# Fitting a nanobody to an ArsR/SmtB family transcription factor

A tryptophan on a short strand marks this site, beside a helix and a proline-bearing loop. The target is an ArsR/SmtB family transcription factor from Actinomycetes, and the binder is a nanobody. All structures and effects here come from prediction, so real binding may differ.

Target sequence: MFSEAELQAVFRALSNPARRQMLAWLKEPMGFPGQELDDVEIGVCVTDIQQRAGLSQPTTSQYLAMLRQAGLVVATRRGKWTYYRRDEANIARLLKTLSDVF

Starting binder: QVQLQESGGGLVQAGGSLRLSCAASGNIGFIGRMGWYRQAPGKEREFVAGINYRGYTKYADSVKGRFTISRDNAKNTVYLQMNSLKPEDTAVYYCAVLQWGRGTIGEVQEYWGQGTQVTVSS

Numbering runs sequentially along each chain and follows no antibody scheme. Each step mutates the running best binder, initially the starting design.

## CDR2 and its neighbours

Step 1. The binder's Y56 lies against the target's L37, D38 and R78, while its K58 touches L37 and hydrogen-bonds to the E36 backbone. Does Y56D with K58R strengthen the hold on the target?

Result: No, predicted binding gets much weaker, with no reliable placement on the target. Aspartate loses the ring and may repel the target's D38, although K58R could also contribute.

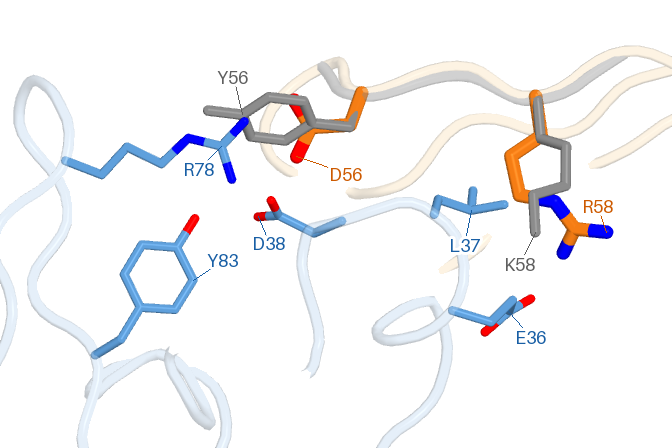
Y56D and K58R overlaid on the earlier pose near the target's E36, L37, D38 and R78, with old side chains gray, new ones orange and target residues blue. Here and below, any dashes link polar atoms that lie close in one sampled model; the text goes by what most predictions agree on, which may be fewer bonds.

Step 2. Imagine Y56N, replacing that same ring, together with G103I at a CDR3 position lacking steady contact. How would affinity compare?

Result: Predicted affinity is far lower, and the binding mode is uncertain. Even an uncharged replacement may miss the ring's packing, or isoleucine may strain CDR3.

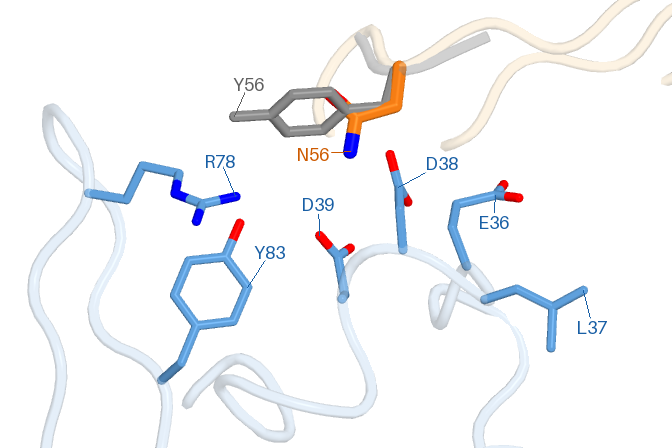
Y56N near the target's L37, D38 and R78.

Step 3. The binder's Y53 contacts the target's T47 and W81 and hydrogen-bonds to D48; its W100 meets F32, P33, Q51 and R52. Which way does Y53K with W100E shift affinity?

Result: Steeply downward in the prediction, which finds no dependable complex. Two broad rings give way to flexible, charged chains, and either loss could be responsible.

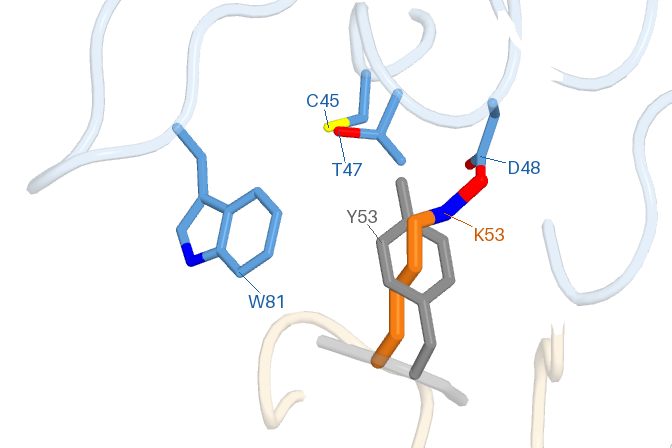
Y53K near the target's T47, D48 and W81.

Step 4. The binder's I51 only grazes the target's L37. How would you describe the impact of I51D?

Result: Negative, most likely, and the modelled placement becomes uncertain. So faint a contact does not explain the drop.

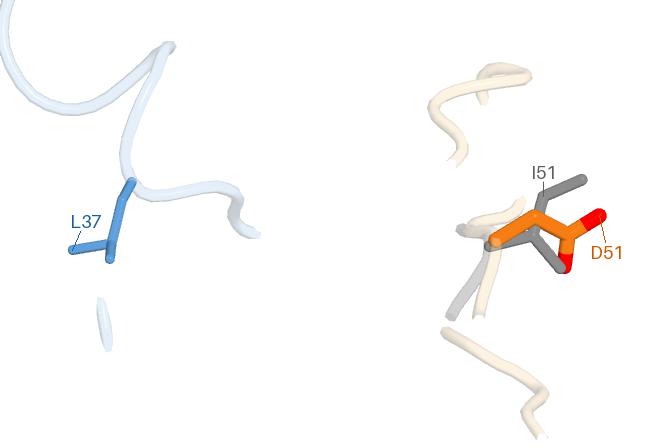
I51D near the target's L37.

Step 5. The binder's G32 brushes the target's P33 and G34, while its Y53 spans T47, D48 and W81. Is G32S with Y53T a good idea?

Result: A bad idea: predicted binding drops sharply, without a convincing pose. Threonine keeps a hydroxyl but probably lacks tyrosine's reach; serine's share is unknown.

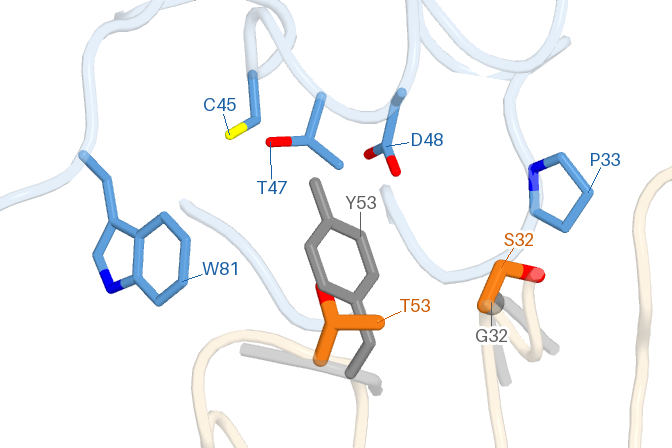
Y53T and G32S near the target's P33, T47, D48 and W81.

Step 6. The binder's N52 touches the target's L37 and hydrogen-bonds to the G34 backbone. Its R54 forms salt bridges with D38 and D48, contacts C45 and W81, and hydrogen-bonds to Y83. What verdict would you give N52Q with R54W?

Result: Strongly unfavourable for predicted binding, with no settled complex. Tryptophan cannot form salt bridges, and the longer glutamine may misplace its amide.

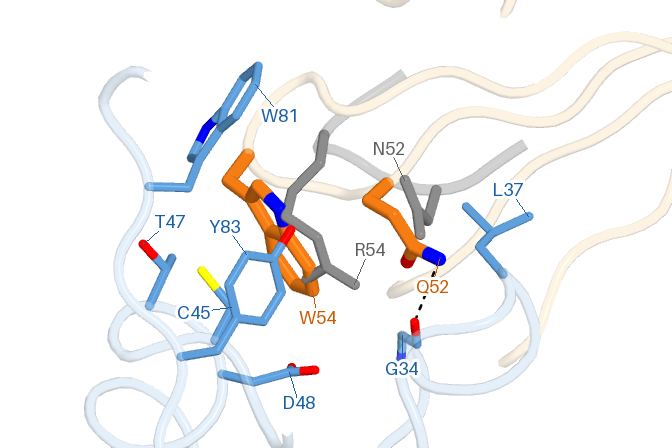
R54W and N52Q near the target's G34, D48, W81 and Y83.

## CDR1 and CDR3 along the helix

Step 7. The binder's F30 rests on the target's T47 and Q51. Does F30Y strengthen binding?

Result: No, predicted binding weakens greatly and the pose becomes unreliable. The added hydroxyl may lack room or a partner, though no contacts confirm this.

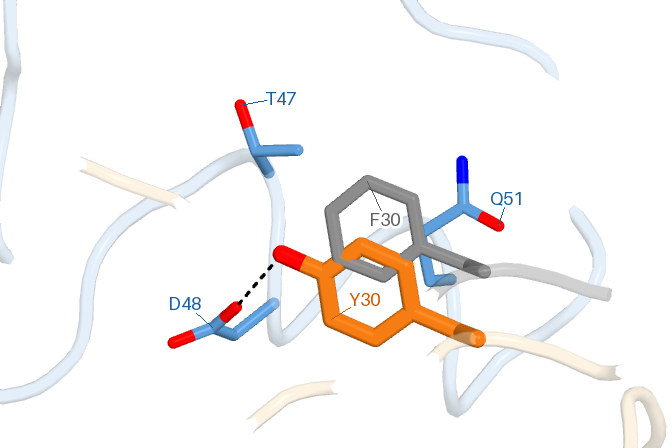
F30Y near the target's T47, D48 and Q51.

Step 8. The binder's W100 sits among the target's F32, P33, Q51 and R52. Imagine changing only this residue, with W100Y. How would affinity compare?

Result: Predicted affinity is far higher, and W100Y joins the running best. Tyrosine keeps P33, Q51 and R52 and adds a hydrogen bond to the target's D48, suggesting that a slimmer ring with a polar tip fits better.

Elsewhere, the binder's R33 gains hydrogen bonds to the target's P33 and Q35 backbones, and its N52 gains one to E36. Its R54 loses the D38 salt bridge.

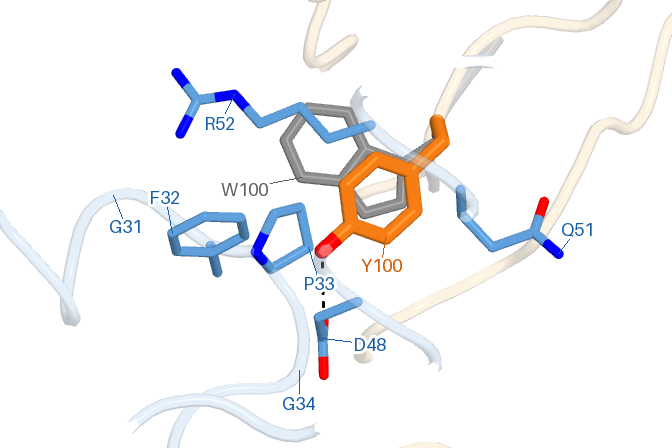
W100Y near the target's P33, D48, Q51 and R52.

Step 9. The binder's G32 skims the target's P33 and G34, and its G106 makes a backbone-to-backbone hydrogen bond with R52. Which way does G32T with G106Y move affinity?

Result: Far downward, by prediction, with no trustworthy placement. Either glycine may allow a close approach that a side chain obstructs.

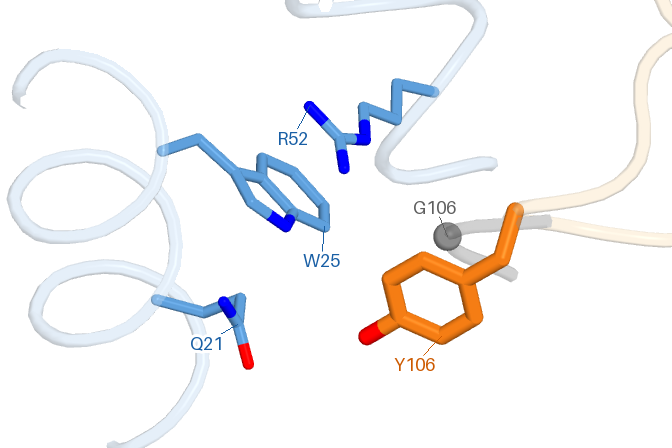
G106Y near the target's Q21, W25 and R52.

Step 10. What is the impact of G32F, at that same light contact, together with Q109E, at a CDR3 position with no steady target partner?

Result: Negative, most likely. The new ring lies on the target's P33 and G34, while E109 finds no partner. The binder loses its N52 hydrogen bond to G34 and its L98 contact with P33, so the ring may displace its neighbours.

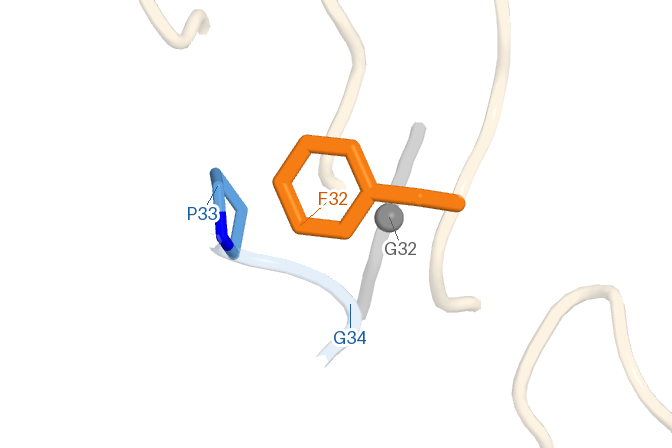
G32F near the target's P33 and G34.

## In and around CDR2 and CDR3

Step 11. Neither I51 nor Q109 of the binder now touches the target consistently. Is I51D with Q109E a good idea?

Result: A good idea: predicted affinity rises, and both mutations are carried forward. Neither new residue makes steady contact, although the binder's V108 now reaches the target's R52, so any benefit seems indirect. I51D alone lost ground in the starting design; the difference could come from Y100, E109 or both.

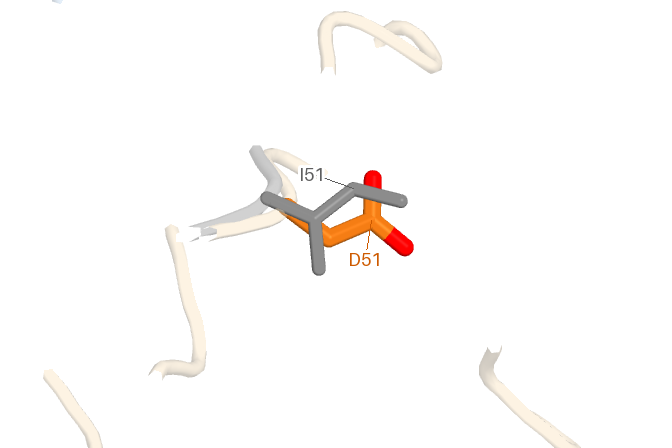
I51D, with no target residue close enough to be drawn.

Step 12. The binder's R54 now forms a salt bridge with the target's D39, hydrogen-bonds to Y83 and the G34 backbone, and rests on C45 and W81. What is your verdict on R54L?

Result: Very unfavourable; predicted binding falls and no clear pose emerges. Leucine offers nonpolar surface but neither charge nor side-chain hydrogen bonds, which this spot appears to need.

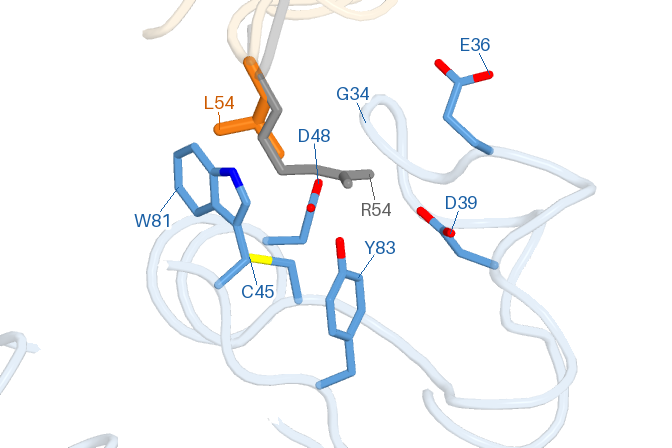
R54L overlaid on the earlier pose near the target's D39, C45, W81 and Y83.

Step 13. The binder's Y100 touches the target's F32, P33, Q51 and R52 and hydrogen-bonds to D48. Does Y100I tighten the hold?

Result: No, predicted binding gets weaker. Isoleucine retains P33, Q51 and R52 but loses F32 and D48, apparently filling only part of tyrosine's role.

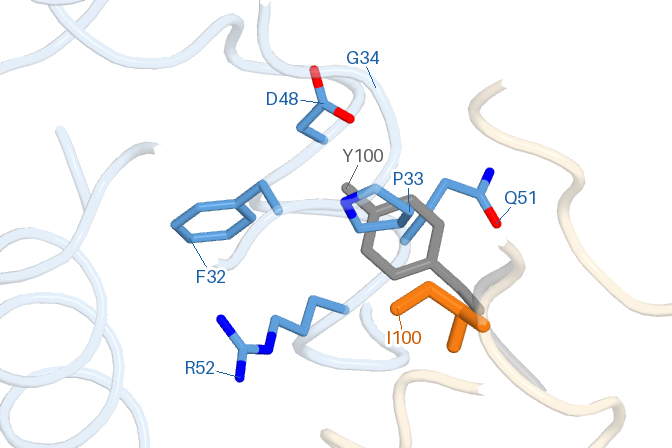
Y100I near the target's F32, P33, D48, Q51 and R52.

Step 14. The binder's Y53, against the target's G34, T47 and W81, shares D48 with Y100 as a hydrogen-bond partner. How would affinity compare after Y53V with Y100L?

Result: It is predicted to be much lower, with the placement in doubt. Removing both rings and both hydroxyls plausibly leaves the target's D48 without partners.

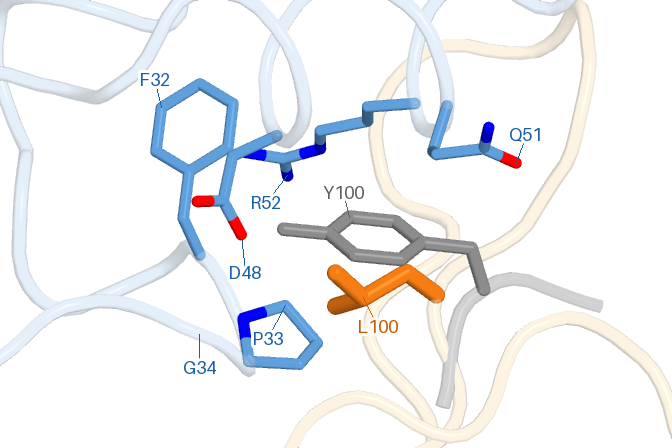
Y100L overlaid on the earlier pose near the target's P33, D48, Q51 and R52.

Step 15. The binder's N52 hydrogen-bonds to the target's G34 and E36, while its R54 links G34, D39 and Y83. Which way does N52K with R54M shift affinity?

Result: Sharply downward in the model, which cannot place the binder convincingly. Moving the positive charge evidently does not replace the amide and arginine network, though the two effects cannot be separated.

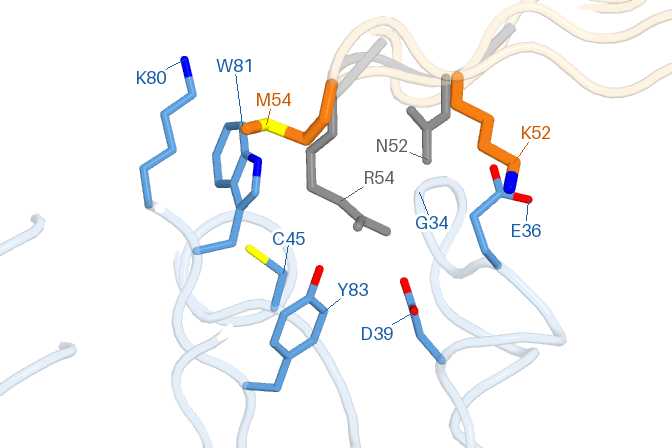
R54M and N52K overlaid on the earlier pose near the target's G34, E36, D39 and Y83.

## Around the target's P33 and R52

Step 16. The binder's L98 touches the target's P33, and its G106 backbone hydrogen-bonds to R52. What is the impact of L98Y with G106F?

Result: Strongly negative, most likely. Y98 has no steady contact, and F106 leans on the target's R52 without the hydrogen bonds. The binder's Y100, I105 and V108 also lose contacts, suggesting that the added bulk shifts CDR3.

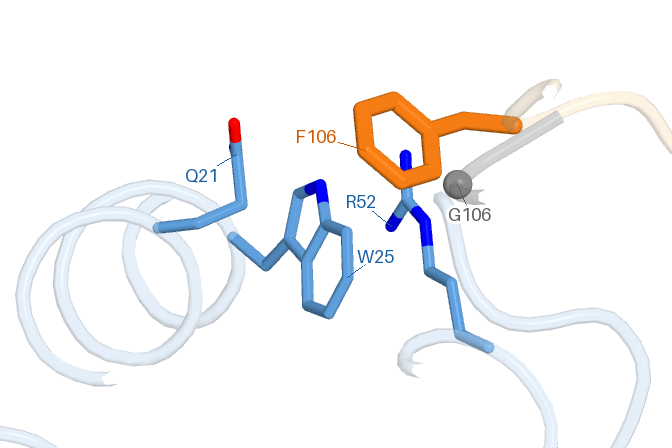
G106F near the target's Q21, W25 and R52.

Step 17. Is G106P alone, at that backbone link to the target's R52, a good idea?

Result: A bad idea, with a large predicted drop. Proline touches the target's G54, but the R52 hydrogen bonds disappear. It lacks a backbone NH and restricts the loop's shape, either of which could matter.

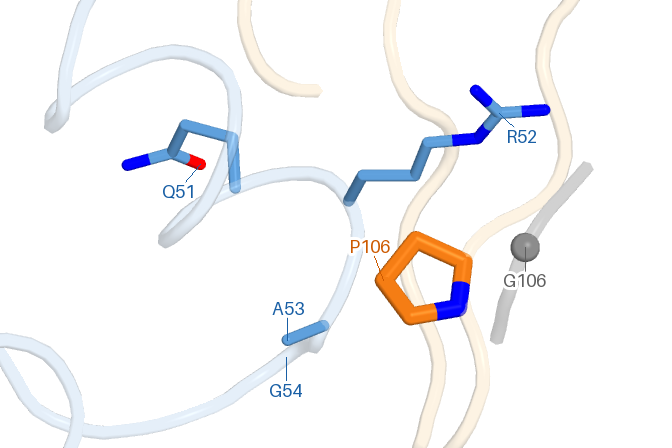
G106P near the target's Q51, R52, A53 and G54, with the earlier binder overlaid on the new pose.

Step 18. The binder's G32 still only brushes the target's P33 and G34. What verdict does G32L earn?

Result: Highly unfavourable for predicted binding. Leucine reaches P33, but the binder's N52 loses its hydrogen bond to G34 and its Y53 loses contact there. As with phenylalanine, a side chain here seems to unsettle CDR2.

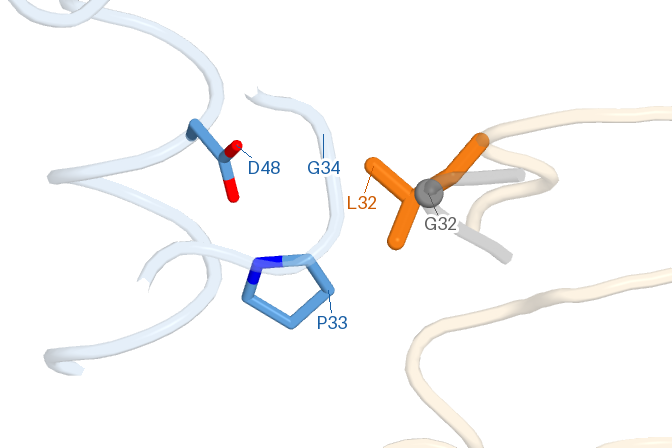
G32L near the target's P33, G34 and D48.

Step 19. The binder's Y100 spans the target's F32, P33, D48, Q51 and R52. Does Y100W strengthen binding in this background?

Result: No, predicted binding gets far weaker. Tryptophan touches P33, G34 and Q51 and also hydrogen-bonds to D48, but loses F32 and R52. The binder's N52 and Y53 lose their links to G34. Tyrosine's advantage therefore probably involves shape as well as the hydrogen bond.

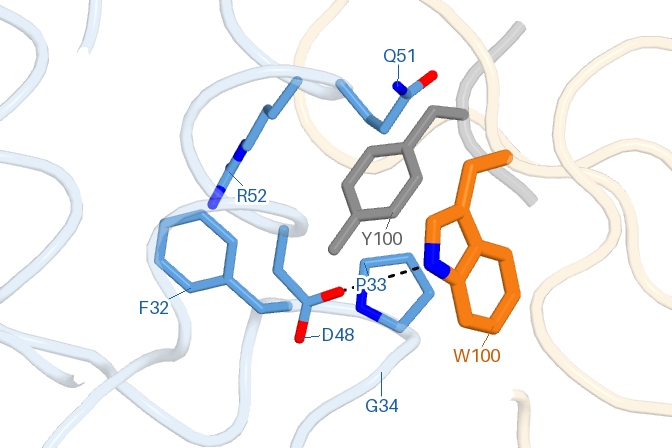
Y100W near the target's P33, G34, D48, Q51 and R52.

## What this target wants

The best design comes from step 11 and carries I51D, W100Y and Q109E. Its interface is confidently modelled, and it is predicted to bind far better than the start.

Final binder: QVQLQESGGGLVQAGGSLRLSCAASGNIGFIGRMGWYRQAPGKEREFVAGDNYRGYTKYADSVKGRFTISRDNAKNTVYLQMNSLKPEDTAVYYCAVLQYGRGTIGEVEEYWGQGTQVTVSS

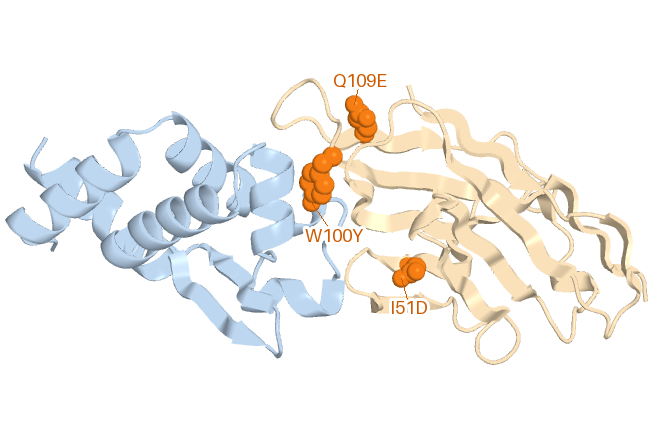
The final complex, with the target pale blue, the binder pale orange and the side chains that differ from the start as orange spheres.

The predictions favor tyrosine at binder position 100, lying between the target's P33 and R52 and hydrogen-bonding to D48. They favor arginine at 54, pairing with an acidic residue beside the target's W81 and Y83, and phenylalanine at 30, against T47 and Q51. The binder's Y53, N52, Y56 and L98 also look worth keeping, though they were changed only in pairs. Its R33, never mutated, supplies a salt bridge to the target's E36.

Glycine is favored at binder positions 32 and 106, where the backbone approaches the target. The acidic pair at 51 and 109 helps in the Y100 background, for unclear reasons. The predictions argue against filling those glycine positions, removing the charge at 54, adding a hydroxyl at 30, or replacing Y100 with a bulkier ring or an aliphatic chain.